Student: The target is a hemerythrin-like metal-binding protein, with this sequence: MAYTFTKELETGNQLIDSEHRQLIDAINNLLAACSTGKGRAELANTAKFLQDYTARHFGNEEKLQVQYQYPDYVNHKRYHEEFKKVVAGICSKLDKEGPTIALVGEVNSAIAGWLINHIKREDAKVAAHIKGRS

The starting minibinder is: SARERRRLTRRFDRLARRFVRLAERLERLMDAGASPEAIERTRRQILEVIEQFAETVLALMRA

All structures and effects on binding discussed here come from computer predictions, not measurements.

What does p.Ala23Val do in the binder's first helix?

Tutor: It is expected to help. Ala23 rests against the target's Ile101, and valine keeps that contact while also reaching Cys34. Its extra methyl groups probably fill a nonpolar gap between the two. Binder Arg43 loses a hydrogen bond to the backbone of target Ser35, but this still becomes the best design so far.

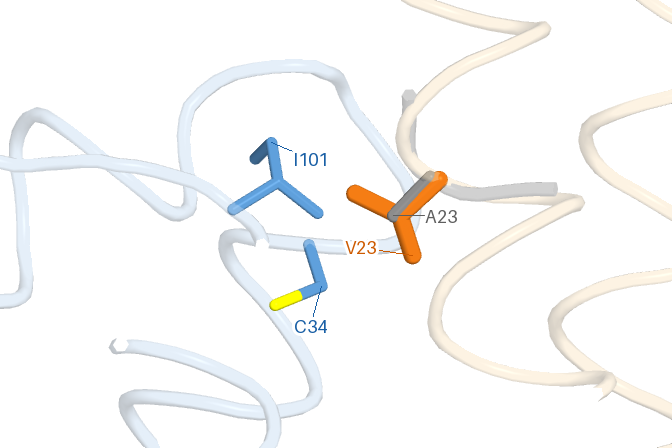
The p.Ala23Val change beside Cys34 and Ile101, with the old side chain gray, the new one orange and target residues blue. Only one of the repeated predictions is pictured each time, with dashes for its possible hydrogen bonds; the discussion ignores those that don't recur across predictions.

Student: With Val23 in place, what about p.Phe12Gln, earlier in that helix?

Tutor: Predicted binding stays about level. Phe12 lies against the target's Ala112 and Ile116, whereas the polar glutamine only grazes Ile116. The contacts don't explain why that loss costs so little. Phe12 stays.

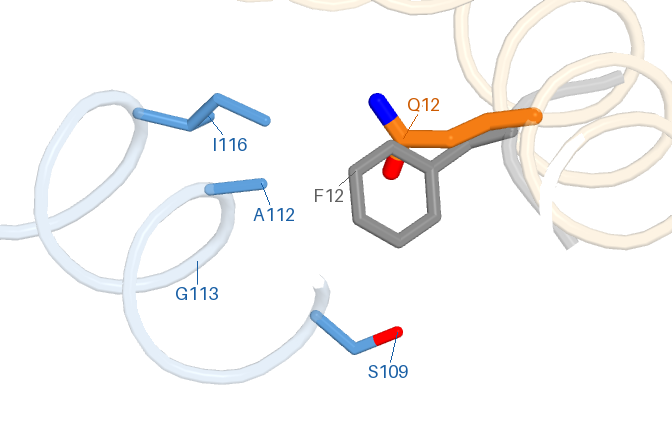
Binder p.Phe12Gln with target Ser109, Ala112 and Ile116.

Student: And p.Val57Thr, in the second helix?

Tutor: No real difference is expected. Threonine has much the same shape as valine, so it still sits against the target's Tyr3 and Ile116, and it adds a hydrogen bond to Tyr3. Binder Arg43 also regains its bond to Ser35. The new bonds may only repay the cost of taking polar groups out of water, and Val57 remains.

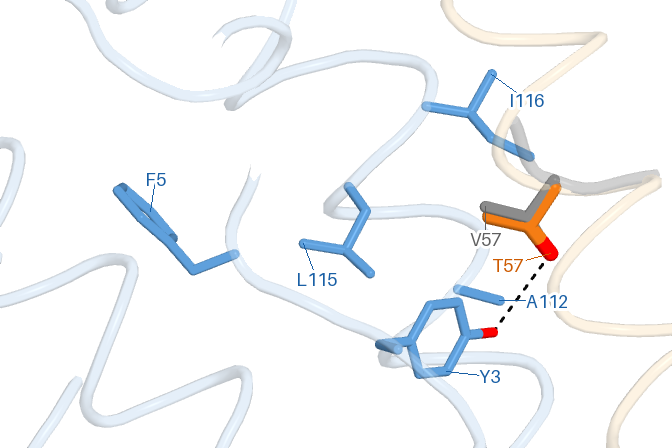
Binder p.Val57Thr among target Tyr3, Ala112, Leu115 and Ile116.

Student: What happens with p.Glu27Arg in the first helix?

Tutor: That is expected to hurt badly. Glu27 lies against the target's Arg40 and Ile101 and forms a salt bridge with Arg40. The variant has no reliably predicted position on the target, so its contacts can't be read. The likely cause is that an attraction gives way to two positive charges facing each other. Glu27 is kept.

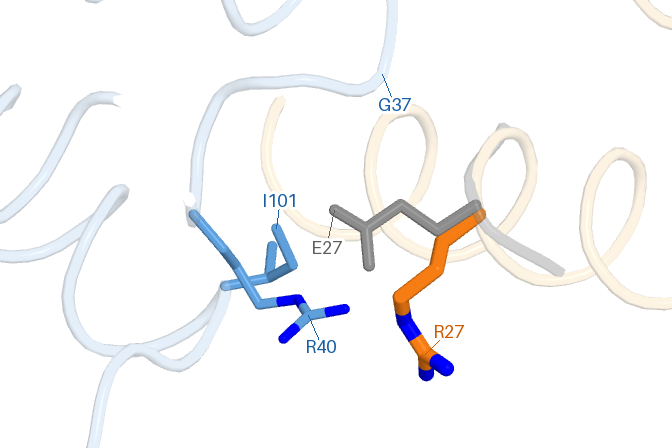
Binder p.Glu27Arg, laid onto the earlier design's pose, near target Arg40 and Ile101.

Student: How does p.Ala54Gly fare in the second helix?

Tutor: The change is expected to help. Ala54 presses on Ala2 and Tyr3, near the start of the target chain, and glycine only brushes them. Contacts shift elsewhere: binder Phe12 trades Ile116 for Ser109, Leu26 trades Gly37 for Ser35, Val20 picks up Ile101, and Phe53 lets go of Asn108.

Glycine usually makes a helix less stable, but removing the methyl group may let the binder settle more comfortably here. The best design so far now carries Val23 and Gly54.

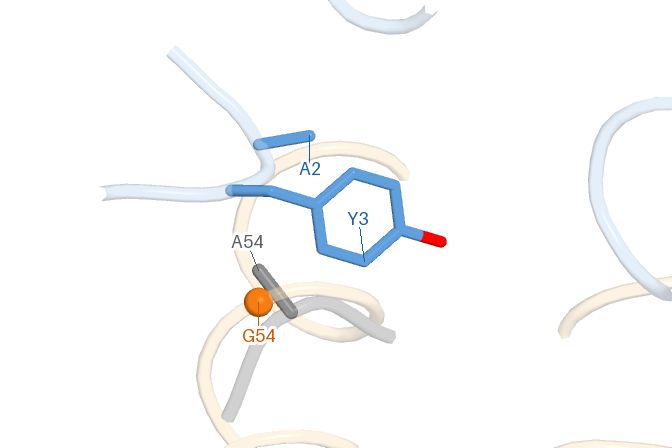
Binder p.Ala54Gly opposite target Ala2 and Tyr3.

Student: On that design, what does p.Phe12Leu do?

Tutor: It is expected to hurt. Phe12 now covers the target's Ser109 and Ala112, while leucine just skims Ile116. Binder Phe53 gains Asn108 and Ala112, but Leu26 loses its packing on Ser35 and Arg62 its packing on Glu8. Leucine is nonpolar too, so the ring's size and flat shape may be what this arrangement needs. Phe12 is retained.

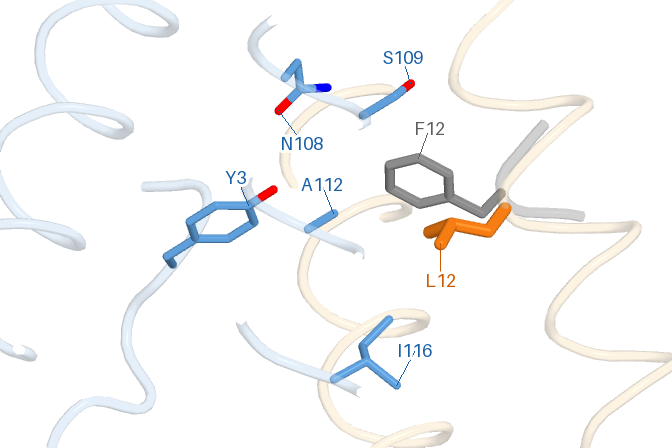
Binder p.Phe12Leu with target Asn108, Ser109, Ala112 and Ile116.

Student: And the same swap in the second helix, p.Phe53Leu?

Tutor: Here the prediction hardly moves. Phe53 leans on the target's Tyr3, and leucine makes only glancing contact with Tyr3 and Asn108. This ring seems to contribute less than the one at position 12, though with nothing gained it stays.

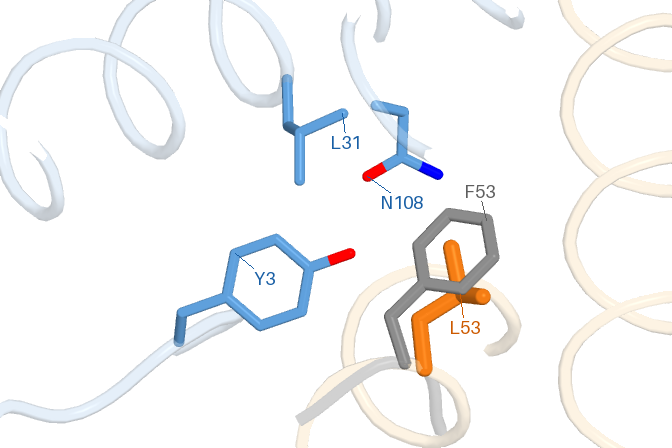
Binder p.Phe53Leu near target Tyr3, Leu31 and Asn108.

Student: What about p.Arg62Asn, near the binder's end?

Tutor: It is expected neither to help nor to hurt. Arg62 lies along the target's Glu8 and forms a salt bridge with it. The shorter, neutral asparagine is only faintly in contact with Glu8 and Lys120. A charge pair at the end of a helix may be too exposed and mobile to add much. Arg62 remains.

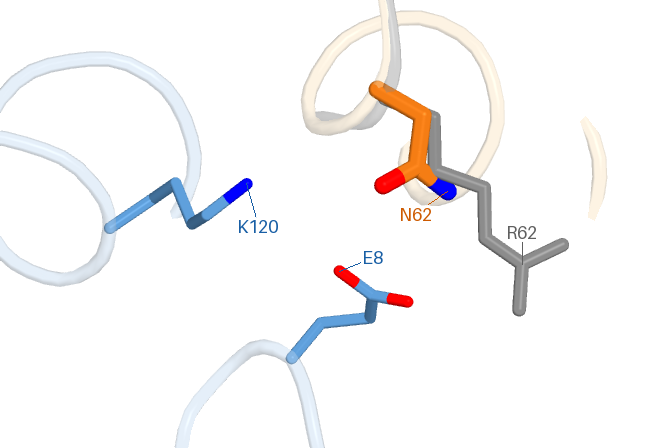
Binder p.Arg62Asn with target Glu8 and Lys120.

Student: What does p.Glu27Arg do now that Gly54 is present?

Tutor: Again it is expected to hurt severely. Glutamate's salt bridge to the target's Arg40 and its contact with Ile101 are given up, and no dependable arrangement of the complex emerges. The same result on both designs supports the idea that Arg40 repels a positive neighbor. Glu27 stays.

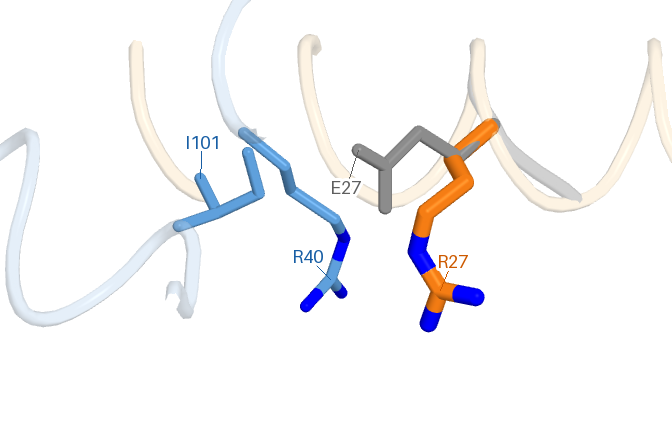
Binder p.Glu27Arg, superimposed on the earlier design's pose, with target Arg40 and Ile101.

Student: How about p.Arg5Ala, at the start of the first helix?

Tutor: Expected binding is essentially unchanged. Arg5 sits close to the target's Arg121, which is also positive, and alanine makes no lasting contact with the target. Since removing the charge gains nothing, these flexible side chains can perhaps already avoid each other. The change is not carried forward.

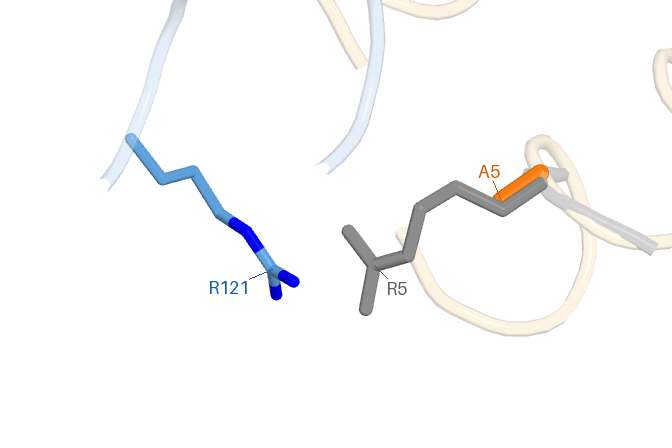
Binder p.Arg5Ala near target Arg121.

Student: And p.Phe12Gln on the design with Gly54?

Tutor: This time it is expected to hurt. The ring's packing on the target's Ser109 and Ala112 is replaced by light touches on Ala112 and Ile116. Binder Phe53 gains Asn108 and Ala112, and Met61 gains Leu115, without making up the loss. The same change was neutral with Ala54, which suggests that the binder relies more on Phe12 once Gly54 has shifted its fit. Phe12 is kept.

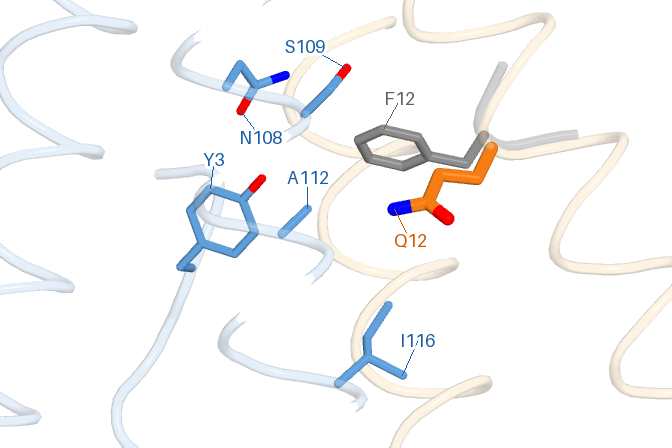
Binder p.Phe12Gln beside target Ser109, Ala112 and Ile116.

Student: Further along the first helix, what does p.Phe19Ile do?

Tutor: It is expected to hurt a great deal. Phe19 nestles against the target's Leu31 and Cys34. Isoleucine reaches neither and merely grazes Asn108. Binder Phe12 slips from Ser109 to Ile116, Phe53 gains Asn108 and Ala112, and Leu26 and Arg62 lose packing. The shorter, branched side chain probably can't fill a nonpolar site that anchors the helix, so Phe19 stays.

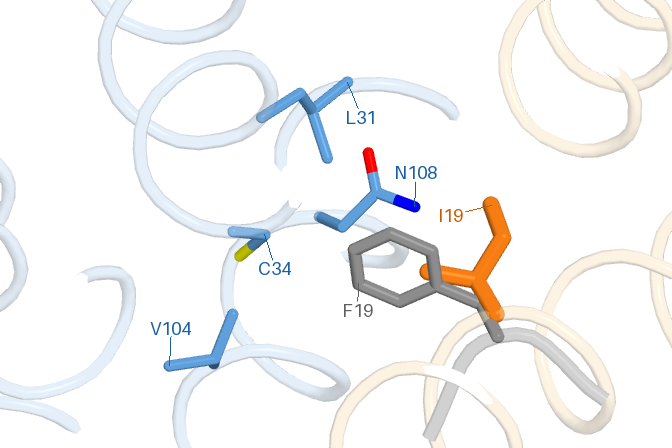
Binder p.Phe19Ile among target Leu31, Cys34, Val104 and Asn108.

Student: What about p.Leu47Glu in the second helix?

Tutor: The predicted effect is negligible. Leu47 rests on the target's Ser35, which glutamate scarcely reaches. Tolerance of a charge suggests a position at the rim, open to water. Leu47 remains.

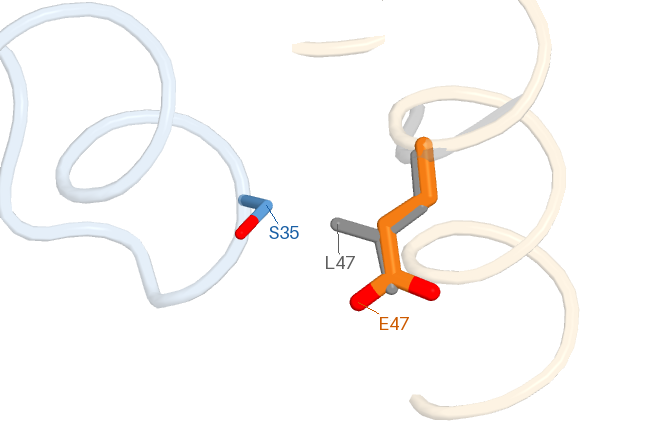
Binder p.Leu47Glu next to target Ser35.

Student: What comes of p.Gly54Ser?

Tutor: Serine is expected to hurt. Where glycine only brushes the target's Ala2 and Tyr3, serine forms a hydrogen bond to the backbone of Ala2, and binder Met61 gains Leu115. Yet both alanine and serine do worse than glycine, so room for a close approach seems to matter more than an added bond. Gly54 is retained.

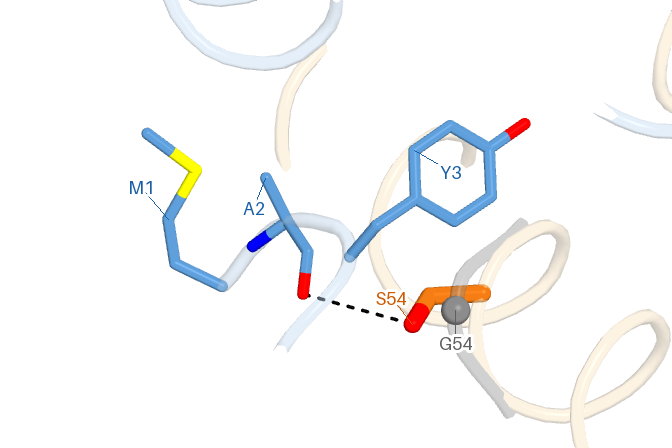
Binder p.Gly54Ser facing target Met1, Ala2 and Tyr3.

Student: And p.Arg43Ser, earlier in that helix?

Tutor: It should leave binding much as it is, by the prediction. In the best design so far, Arg43 lies against the target's Ser35 and hydrogen-bonds to its backbone. Serine loses the packing but makes such a bond too, so the length and charge seem dispensable. Arg43 stays.

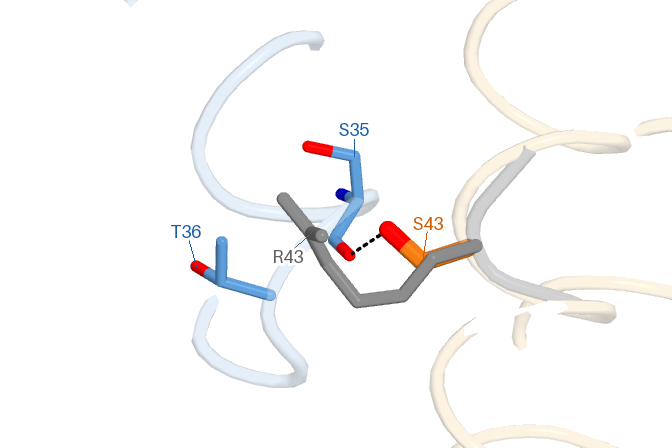
Binder p.Arg43Ser with target Ser35 and Thr36.

Student: What does p.Leu26Pro do in the first helix?

Tutor: That change is expected to hurt. Leu26 sits against the target's Ser35, whereas proline holds no steady contact, and neighboring Glu27 loses its packing on Arg40 and Ile101. Proline lacks the backbone hydrogen that a helix needs, so it probably distorts this stretch. Leu26 is kept.

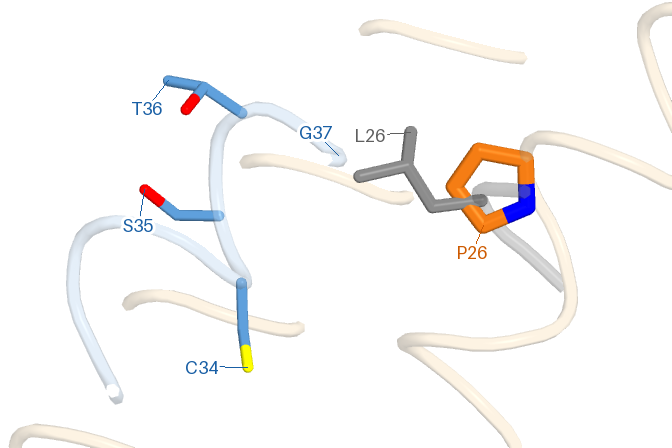
Binder p.Leu26Pro near target Cys34, Ser35, Thr36 and Gly37.

Student: Next door, how does p.Glu27Phe fare?

Tutor: It is expected to hurt, though less than arginine. The ring still lies against the target's Arg40, but the salt bridge and the Ile101 contact are gone. A new backbone hydrogen bond between binder Gly54 and target Ala2 doesn't compensate. Negative does best here, neutral worse and positive worst, which points to charge pairing. Glu27 remains.

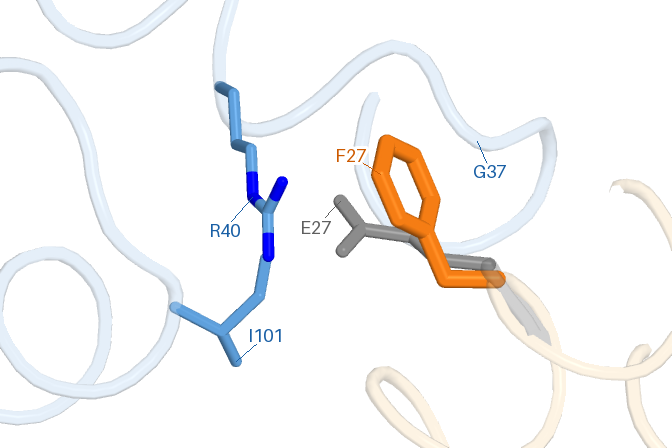
Binder p.Glu27Phe with target Gly37, Arg40 and Ile101.

Student: And p.Glu51Asp in the second helix?

Tutor: No appreciable change is expected. Glu51 only skims the target's Met1, while the shorter aspartate hydrogen-bonds to its backbone. A bond to a probably mobile chain end may be worth little, and Glu51 stays.

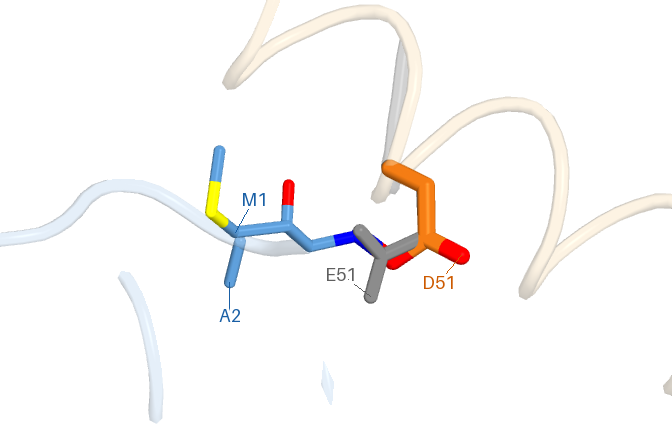
Binder p.Glu51Asp beside target Met1 and Ala2.

Student: Which design is best overall?

Tutor: The one with p.Ala23Val + p.Ala54Gly. It is predicted to bind far better than the start, and its modelled interface is a confident one. Its sequence is: SARERRRLTRRFDRLARRFVRLVERLERLMDAGASPEAIERTRRQILEVIEQFGETVLALMRA

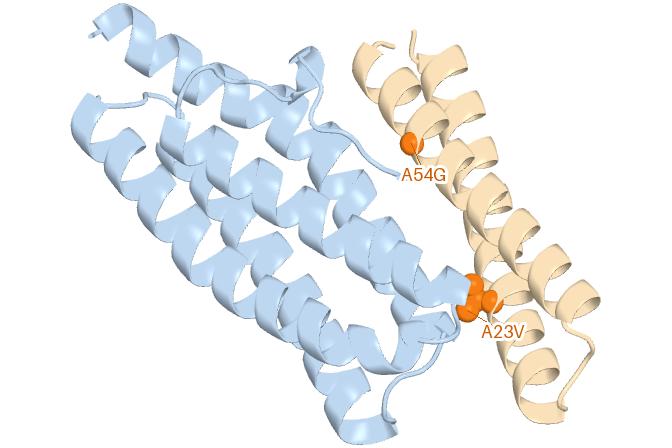
The whole final complex, with the target pale blue, the binder pale orange and the positions that differ from the start as orange spheres.

Student: So what does this target want from a binder?

Tutor: In the binder's first helix, the predictions favor an aromatic ring at 19 against the target's Leu31 and Cys34, valine at 23 between Cys34 and Ile101, and glutamate at 27 paired with Arg40. In the second helix they favor glycine at 54, leaving room for the target's Ala2 and Tyr3. With that glycine present, they also favor phenylalanine at 12, over Ser109 and Ala112.

Binder Ile50, Leu60 and Met61 add nonpolar packing, but no variant tests them. Positions 5, 43, 47, 51, 53, 57 and 62 each tolerate the one substitution tried, and extra hydrogen bonds alone bring no predicted gain. The predictions argue most strongly against a positive charge at 27 or a shorter, branched residue at 19, and also against a neutral ring at 27, proline at 26 and even a small side chain at 54.